Shaping a nanobody against the UPF0340 protein BN810_00511

A leucine near the end of a helix is the landmark of this site on BN810_00511, a UPF0340 protein from Bacillota. In the starting model, all three binding loops (CDRs) of a 125-residue nanobody meet over it. Every effect on binding described here comes from calculation on modelled structures, not from experiment.

Target sequence: MDLKEQIKNSLFEIIELSKIKKGQILLIGCSTSEVSGFKIGSHSAEDVGYELAQTALDILNEKGIYIAAQCCEHLNRAVVVSREAISKFNLEEVNVVPWLKGGGSFATATYKLLGDDAAVVETIKADAGLDIGAVMIGMRLKEVAVPVRLKNNKIGEAAVSGARVRPKFIGGERAKYNEDLK

Starting nanobody: QVQLVESGGGSVQAGGSLRLSCAASGNTSRLLTMGWFRQGPGKEREGVASIVTAFDVPYYTDSVKGRFTISQDNAKNTIYLQMNSLKPEDTAMYFCAGAKRYYSDPLDPNAYDYWGRGTQVTVSS

Folding the sequences together gives this model.
Amino acid sequence: MDLKEQIKNSLFEIIELSKIKKGQILLIGCSTSEVSGFKIGSHSAEDVGYELAQTALDILNEKGIYIAAQCCEHLNRAVVVSREAISKFNLEEVNVVPWLKGGGSFATATYKLLGDDAAVVETIKADAGLDIGAVMIGMRLKEVAVPVRLKNNKIGEAAVSGARVRPKFIGGERAKYNEDLK
Amino acid sequence: QVQLVESGGGSVQAGGSLRLSCAASGNTSRLLTMGWFRQGPGKEREGVASIVTAFDVPYYTDSVKGRFTISQDNAKNTIYLQMNSLKPEDTAMYFCAGAKRYYSDPLDPNAYDYWGRGTQVTVSS
């Protein structure tokens, strides 16, 4: 299967293709209902959210990358982060606790797994992103977000896409660009 | 501040059973993971079983799988370790531990913030 192996492969791929480094922040948006599709009774939304969030945290912690878990639109796509990330990225904490019906299963599981280190911010400008189930992660990425085509583009029934980030081009008639920053 | 108090240790013959309890008190809302660790004489502390309490998800070291069961009673802030088919090599001081957040290895003693004083388990052949 299984969902753990699928998200592991997608994460390794986006980390490689986005060139994200230790100390940067990766945004994950995930719809567990899209992951489950029509398979009722074998996985609860809470179980799927835990499995995916635990796996993502294991990988990102090992690589020294900060997680940012996007909530659903019911919380205006607010973002679950660690308190360490708040200090490092000078973020402003907001007061809300995600739960299954107000934040989504993935973000809720991330919040619980971070424990005392859990925080929510209204917005973030992440360095790369993984979109599990077409949940529209673009609002939470640095400019300019660039689509990344993944080989590992499915988790359960959900379509998966990635994003990397590049600096904006600033131009004029005589602009030259650094080719390494494209 | 969190306090952890173990009970249920003792002596038993090989093949027997024991049930350990660990009651947590104080600011227990900060405990995400709880677990059991053991230490034999002159050896380093090793993970036995742990549970992510919010999700009721258990983990076991390979040598105890199928013999030991970790469980919890959220109303009492207590975890249990049911130890069946005990072997002489299970002889050790057993410690309860608690962690404020999830770490990648839930059986790594370095990931745990709070520790009990331990309860002795002795299994005679």

Residues are numbered sequentially along each chain, without an antibody numbering scheme. The target's landmark leucine, L113, shares a helical segment with A109 and K112, and a loop carrying G115, D116 and D117 follows. Another helical stretch presents E46, Y50, Q54, L57, D58 and N61.

The nanobody reaches L113 with L32 of CDR1, F55 of CDR2 and Y102 of CDR3, the last of which also hydrogen-bonds to target Q54 and D58. Binder V57 and Y59 meet target Y50, while binder R30, K100 and R101 face the acidic loop. Each trial makes one or more mutations in the best design so far, called the incumbent, and is judged against it.

Trial 1. L32E/F55M/R101K is predicted to weaken binding to the target. In the incumbent, L32 rests against target K112 and L113, F55 lies among E46, Y50, A109, K112 and L113, and R101 forms a salt bridge with D117. The variant cannot be placed reliably, so its contacts are unknown. A charge beside L113, the loss of an aromatic ring and a smaller cationic group could each be costly, but their effects cannot be separated here.

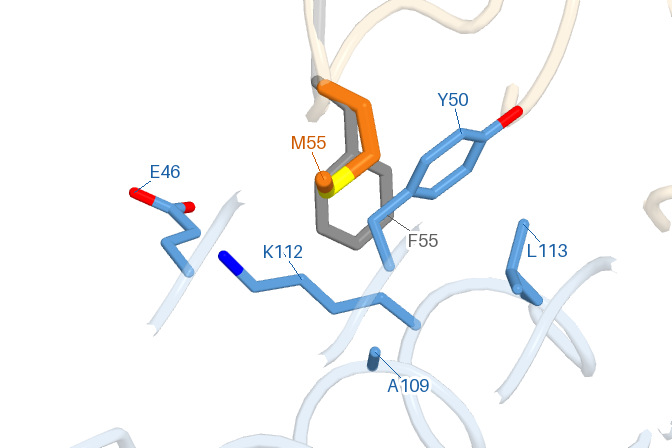
F55M, with the variant laid onto the earlier pose, shows the old side chain in gray, the new one in orange and target E46, Y50, A109, K112 and L113 in blue. Dashes in these pictures mark polar contacts in a single prediction; the text counts only contacts that most of the models share.

Trial 2. F55L seems to hurt predicted binding. Leucine keeps this CDR2 position hydrophobic, yet the model no longer settles on a binding mode. Phenylalanine spans the gap from target Y50 to A109 and L113, and a shorter, branched side chain probably cannot cover the same surface. Hydrophobicity alone appears insufficient.

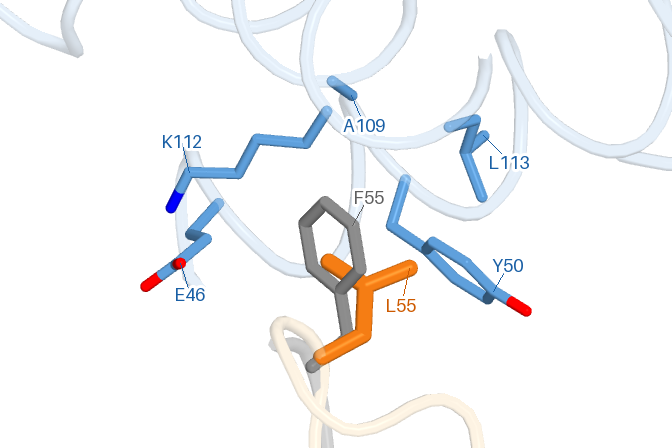
F55L is overlaid on the earlier pose among target E46, Y50, A109, K112 and L113.

Trial 3. Following T53L/R101K/N110A, the modelled complex is less stable. Neither T53 in CDR2 nor N110 in CDR3 has a persistent target contact, so the only direct interaction at stake is that of R101 with target D117. Lysine retains the charge but lacks arginine's broad guanidinium group. With no dependable pose for the variant, an indirect effect of the other two mutations on loop shape is also possible.

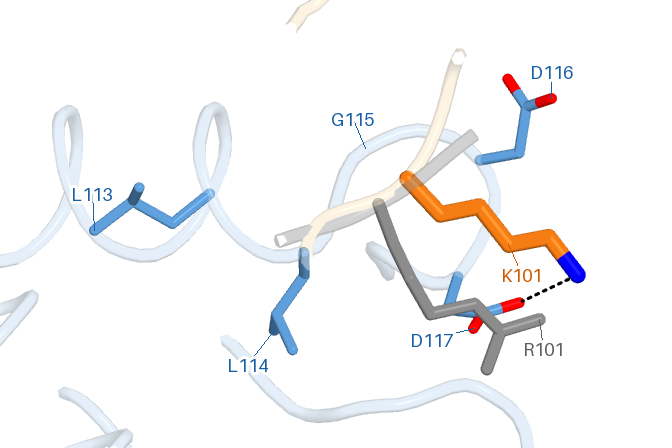
R101K is shown beside target L113, L114, G115, D116 and D117.

Trial 4. V57A/Y59W/Y103W computes as negative for binding relative to the incumbent. Two of these mutations alter the CDR2 residues around target Y50: alanine shortens the V57 side chain that leans on it, and tryptophan removes the hydroxyl of Y59, its hydrogen-bond partner. Y103 in CDR3 has no regular contact to lose. The variant's placement is uncertain, and a poorer grip on Y50 is a plausible but unisolated cause.

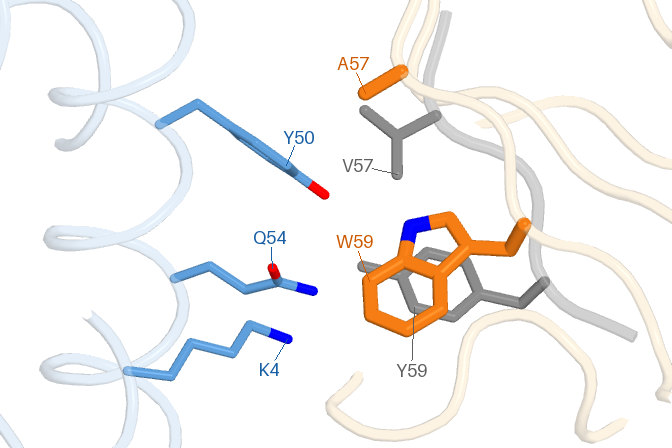
Y59W and V57A appear with target K4, Y50 and Q54.

Trial 5. T33A is a predicted loss for binding. This CDR1 threonine makes no lasting contact with the target, yet replacing it leaves the model without a trustworthy pose. The contacts do not explain the result, although T33 may help support the loop that presents its neighbour L32.

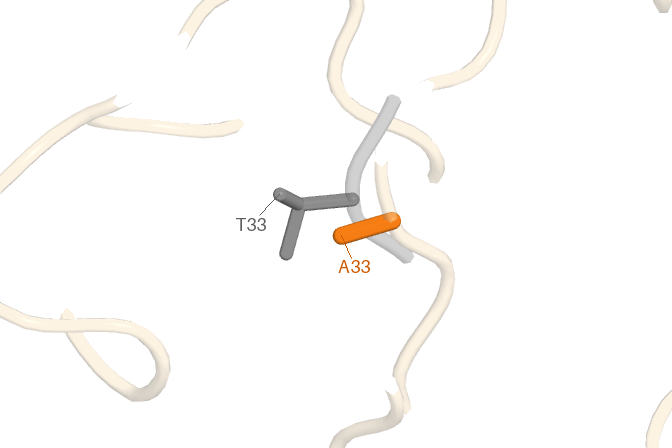
T33A is shown with no target residue near enough to be drawn.

Trial 6. In the presence of L32Q, predicted binding appears diminished. The leucine's contacts with target K112 and L113 give way to an ill-defined complex. Glutamine is uncharged and not much larger than leucine, but its amide needs hydrogen-bond partners, which the side chain of L113 cannot offer. The result suggests that this CDR1 position prefers a nonpolar group.

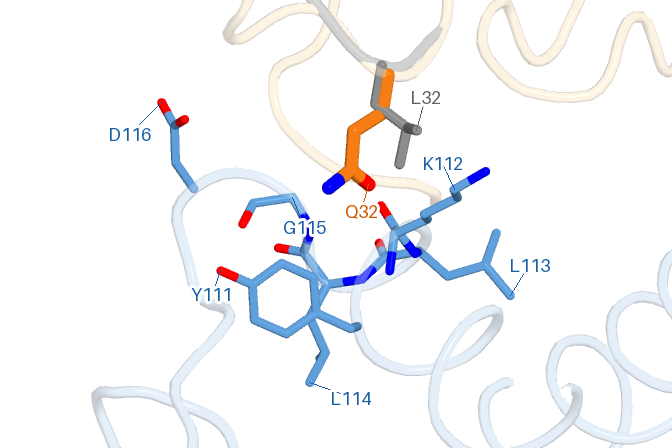
L32Q is superimposed on the earlier pose near target Y111, K112, L113, L114, G115 and D116.

Trial 7. F55Y is expected to weaken binding. The ring that sits among target Y50, A109, K112 and L113 is retained and only a hydroxyl is added, but no reliable pose results. That hydroxyl may be crowded, or buried without a partner. Taken with F55L, this points to a position that needs both the size of a ring and a nonpolar tip.

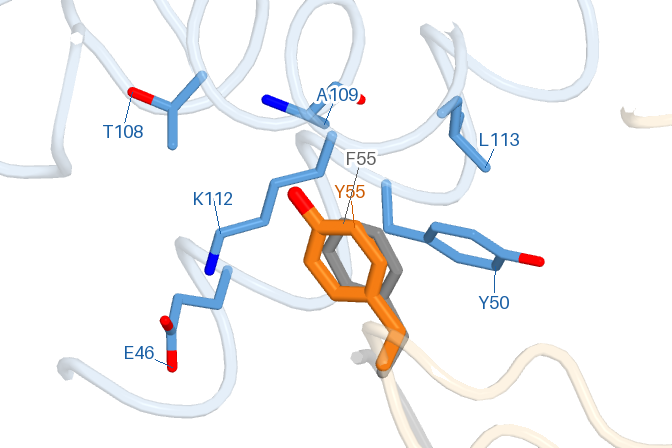
F55Y is drawn with target E46, Y50, T108, A109, K112 and L113.

Trial 8. L32H/V52I/Y59D seems to harm binding in the model. Histidine puts a polar ring where leucine met target K112 and L113. In CDR2, isoleucine enlarges a valine that only grazes target Y50, and aspartate is much shorter than the tyrosine that hydrogen-bonded to Y50. The new contacts cannot be read with confidence. The loss agrees with the earlier glutamine result at position 32, but any of the three mutations could contribute.

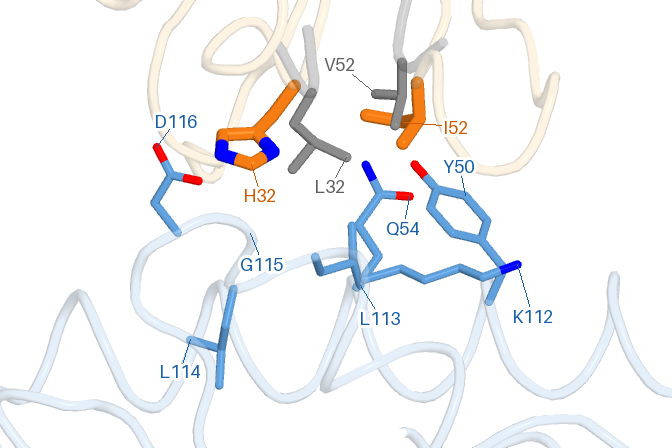
L32H and V52I are shown with target Y50, Q54, K112, L113, L114, G115 and D116.

Trial 9. After L32R, the complex is predicted to be less stable. Although the acidic target D116 is nearby, the model finds no convincing arrangement for the variant. Arginine replaces a nonpolar contact with L113 and brings positive charge close to target K112, both plausibly unfavorable. The incumbent is still the starting design.

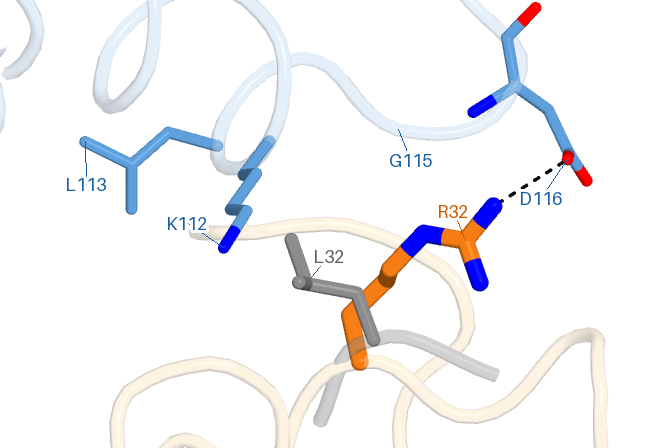
L32R appears alongside target K112, L113, G115 and D116.

Trial 10. Computed against the incumbent, A54Y is negative for binding. The CDR2 alanine only brushes target K112, so a larger side chain might add contact, but the tyrosine variant has no well-defined pose. The existing contacts offer no clear explanation for the loss in this background.

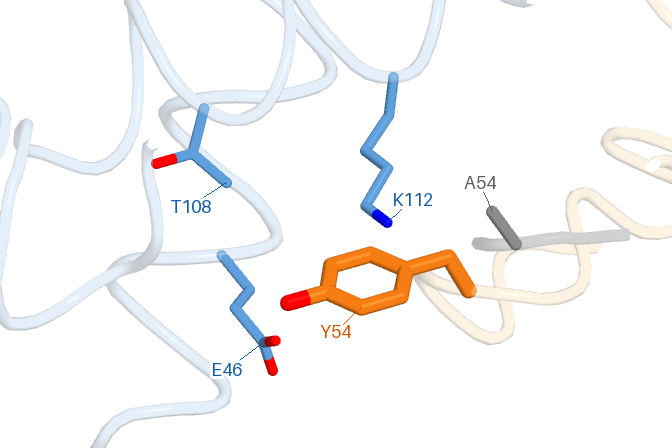
A54Y is shown near target E46, T108 and K112.

Trial 11. D56N/Y103R/A111N is a predicted gain for binding. Where Y103 had no consistent contact, R103 makes a hydrogen bond involving backbone with target N61, extending the reach of CDR3 along that helix. Binder positions 56 and 111 stay out of regular contact before and after, and R30 loses its close fit against target D116. The new bond is the most visible explanation, though D56N also removes a negative charge from a binder facing an acidic site. No mutation can take sole credit, and all three pass into the new incumbent.

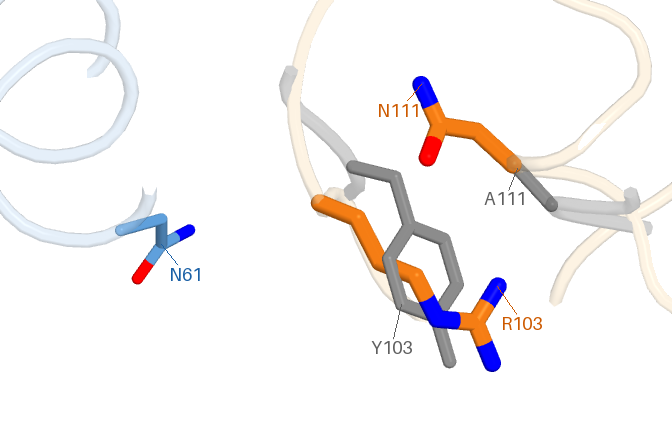
Y103R and A111N are shown with target N61.

Trial 12. With R103N, predicted binding appears greatly diminished. The incumbent's hydrogen bond to target N61 can no longer be traced, because the whole pose becomes uncertain. Asparagine can form hydrogen bonds but has neither the length nor the charge of arginine. This single mutation shows that the side chain at position 103 matters in the model, perhaps through its reach or its attraction to the acidic surface around target D58.

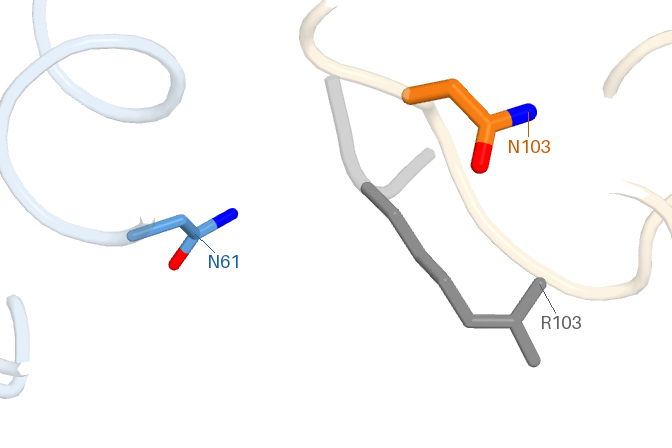
R103N is laid onto the earlier pose beside target N61.

Trial 13. R30Y is predicted to strengthen binding. By this stage R30 in CDR1 makes only glancing contact with target D116, whereas the tyrosine lies against both G115 and D116. Glycine has no side chain, so it leaves backbone exposed for a flat ring to cover. Binder R101 also gains a salt bridge to D116, suggesting that CDR3 can supply the charge pairing while CDR1 supplies surface contact. R30Y joins the incumbent.

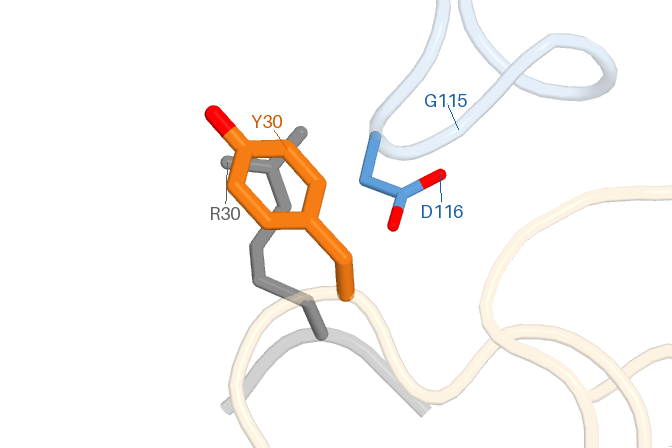
R30Y is drawn against target G115 and D116.

Trial 14. F55Y/K100T/R103K seems to hurt computed binding severely. In the incumbent, F55 contacts target Y50, A109, K112 and L113, K100 lies against D116 with a backbone-to-backbone hydrogen bond, and R103 bonds to N61. The variant yields no credible pose. F55Y was already unfavorable alone, so this trial cannot establish whether threonine at 100 or lysine at 103 would be tolerated.

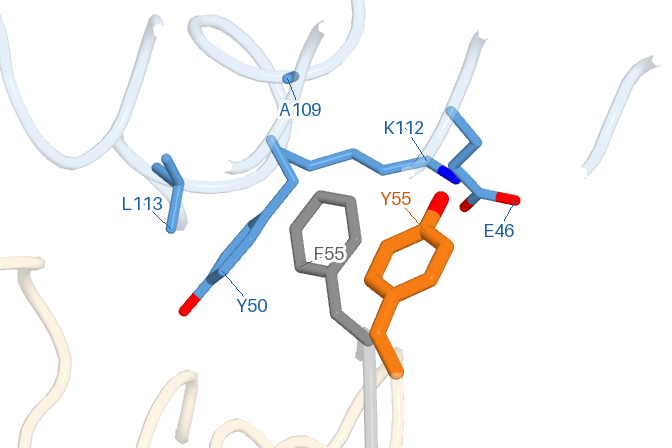
F55Y is overlaid on the earlier pose with target Y50, A109, K112, L113 and E46.

Trial 15. Following L32V, the modelled complex is much more stable. Valine contacts target L113 just as leucine does in the incumbent, and binder K100 gains a salt bridge to D116. Valine keeps the nonpolar character that glutamine and arginine lacked while being one carbon smaller than leucine. The compact side chain may let the neighbouring loops seat more closely, although the contacts alone hardly account for the size of the gain. L32V is carried forward.

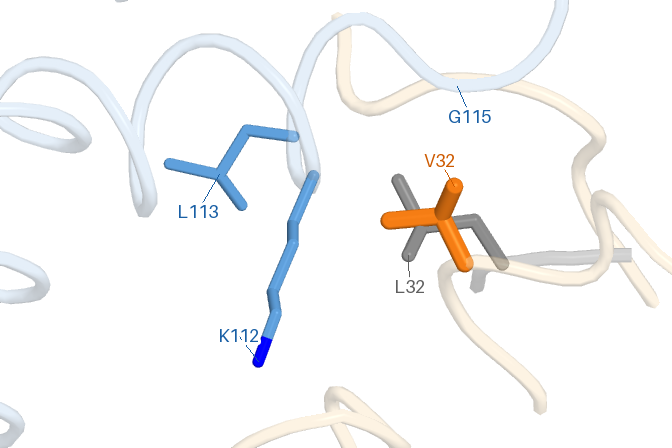
L32V is shown with target K112, L113 and G115.

Trial 16. V32A/R101K/N111A computes as strongly negative for binding against the incumbent. Alanine strips away the methyl groups of the valine that meets target L113, and lysine replaces an arginine that pairs with both D116 and D117. Binder N111 has no stable target contact. The variant cannot be positioned with confidence. Position 32 may now be too small, or the acidic loop less well held, but neither idea is tested separately.

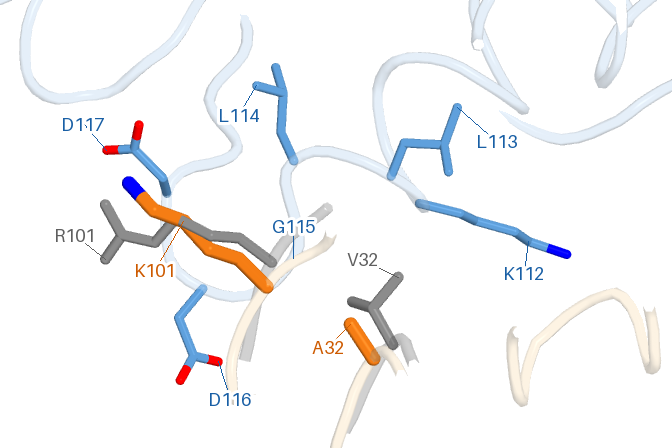
R101K and V32A appear with target K112, L113, L114, G115, D116 and D117.

Trial 17. A54Y is roughly binding-neutral in the prediction. In place of alanine's slight touch on target K112, the tyrosine rests against E46 and K112 and hydrogen-bonds to E46. The cost of dehydrating these charged groups may offset the added contacts. The same mutation was unfavorable in trial 10, so its effect depends on the rest of the design. The incumbent keeps A54.

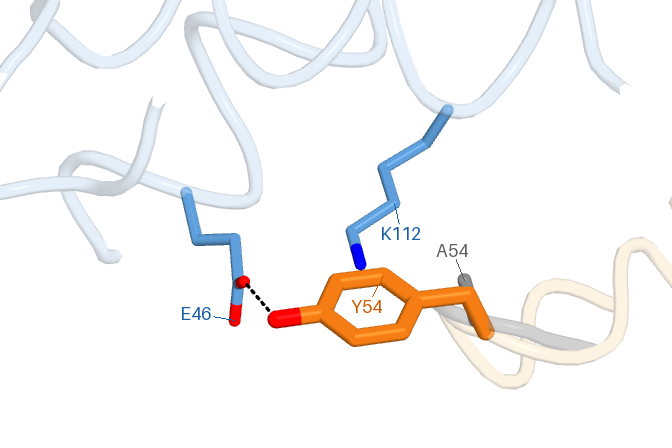
A54Y is drawn beside target E46 and K112.

Trial 18. In the presence of Y30R/R101K/R103S, modelled binding appears sharply diminished. R30 forms a salt bridge with target D116 but gives up the tyrosine's contact with G115. K101 still pairs with D117, but lacks the arginine's close fit there and its bridge to D116, and K100 loses its D116 salt bridge too. S103 merely skims target D58, without the bond to N61. The mutations are not separated, but one restored ion pair evidently fails to compensate for the combined losses.

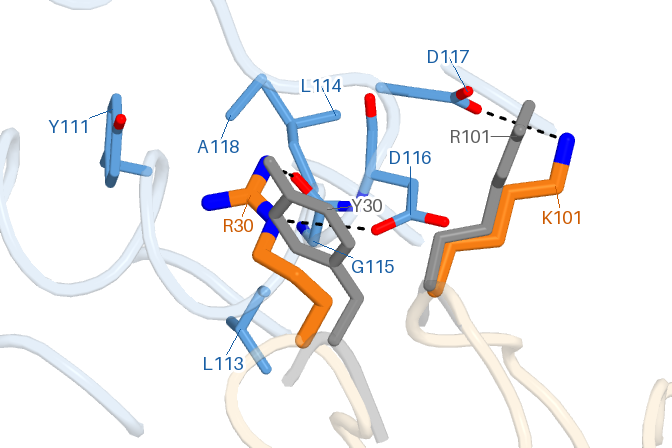
R101K and Y30R are shown with target Y111, L113, L114, G115, D116, D117 and A118.

The best design overall is the incumbent from trial 15, which carries R30Y/L32V/D56N/Y103R/A111N. It is predicted to bind far better than the starting nanobody, and its interface is modelled with confidence.

Final nanobody: QVQLVESGGGSVQAGGSLRLSCAASGNTSYLVTMGWFRQGPGKEREGVASIVTAFNVPYYTDSVKGRFTISQDNAKNTIYLQMNSLKPEDTAMYFCAGAKRYRSDPLDPNNYDYWGRGTQVTVSS

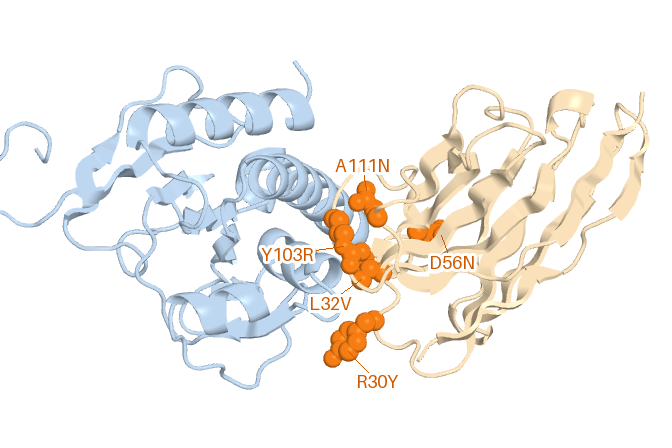
The whole final complex shows the target in pale blue, the binder in pale orange and the side chains that differ from the start as orange spheres.

The predictions favor a binder that surrounds target L113 with well-fitted nonpolar groups. Binder position 32 does best with compact valine, and position 55 with phenylalanine, which reaches across to target Y50. Y102, never varied, completes this centre by contacting target L57 and L113 and hydrogen-bonding to Q54, D58 and the L113 backbone. Binder V52, V57 and Y59 gather around target Y50, with Y59 bonding to both Y50 and Q54.

At the acidic loop, the models favor tyrosine at binder position 30 over target G115 and D116, with K100 pairing with D116 and R101 with both D116 and D117. Arginine is the preferred residue at 103, beside target N61. Every variant containing R101K fares worse, although that mutation is never tested alone.

The predictions argue against polar or charged side chains at 32, leucine or tyrosine at 55, asparagine at 103, and alanine in place of T33, even though that threonine has no steady contact with the target. Tyrosine at 54 adds contacts without improving predicted binding.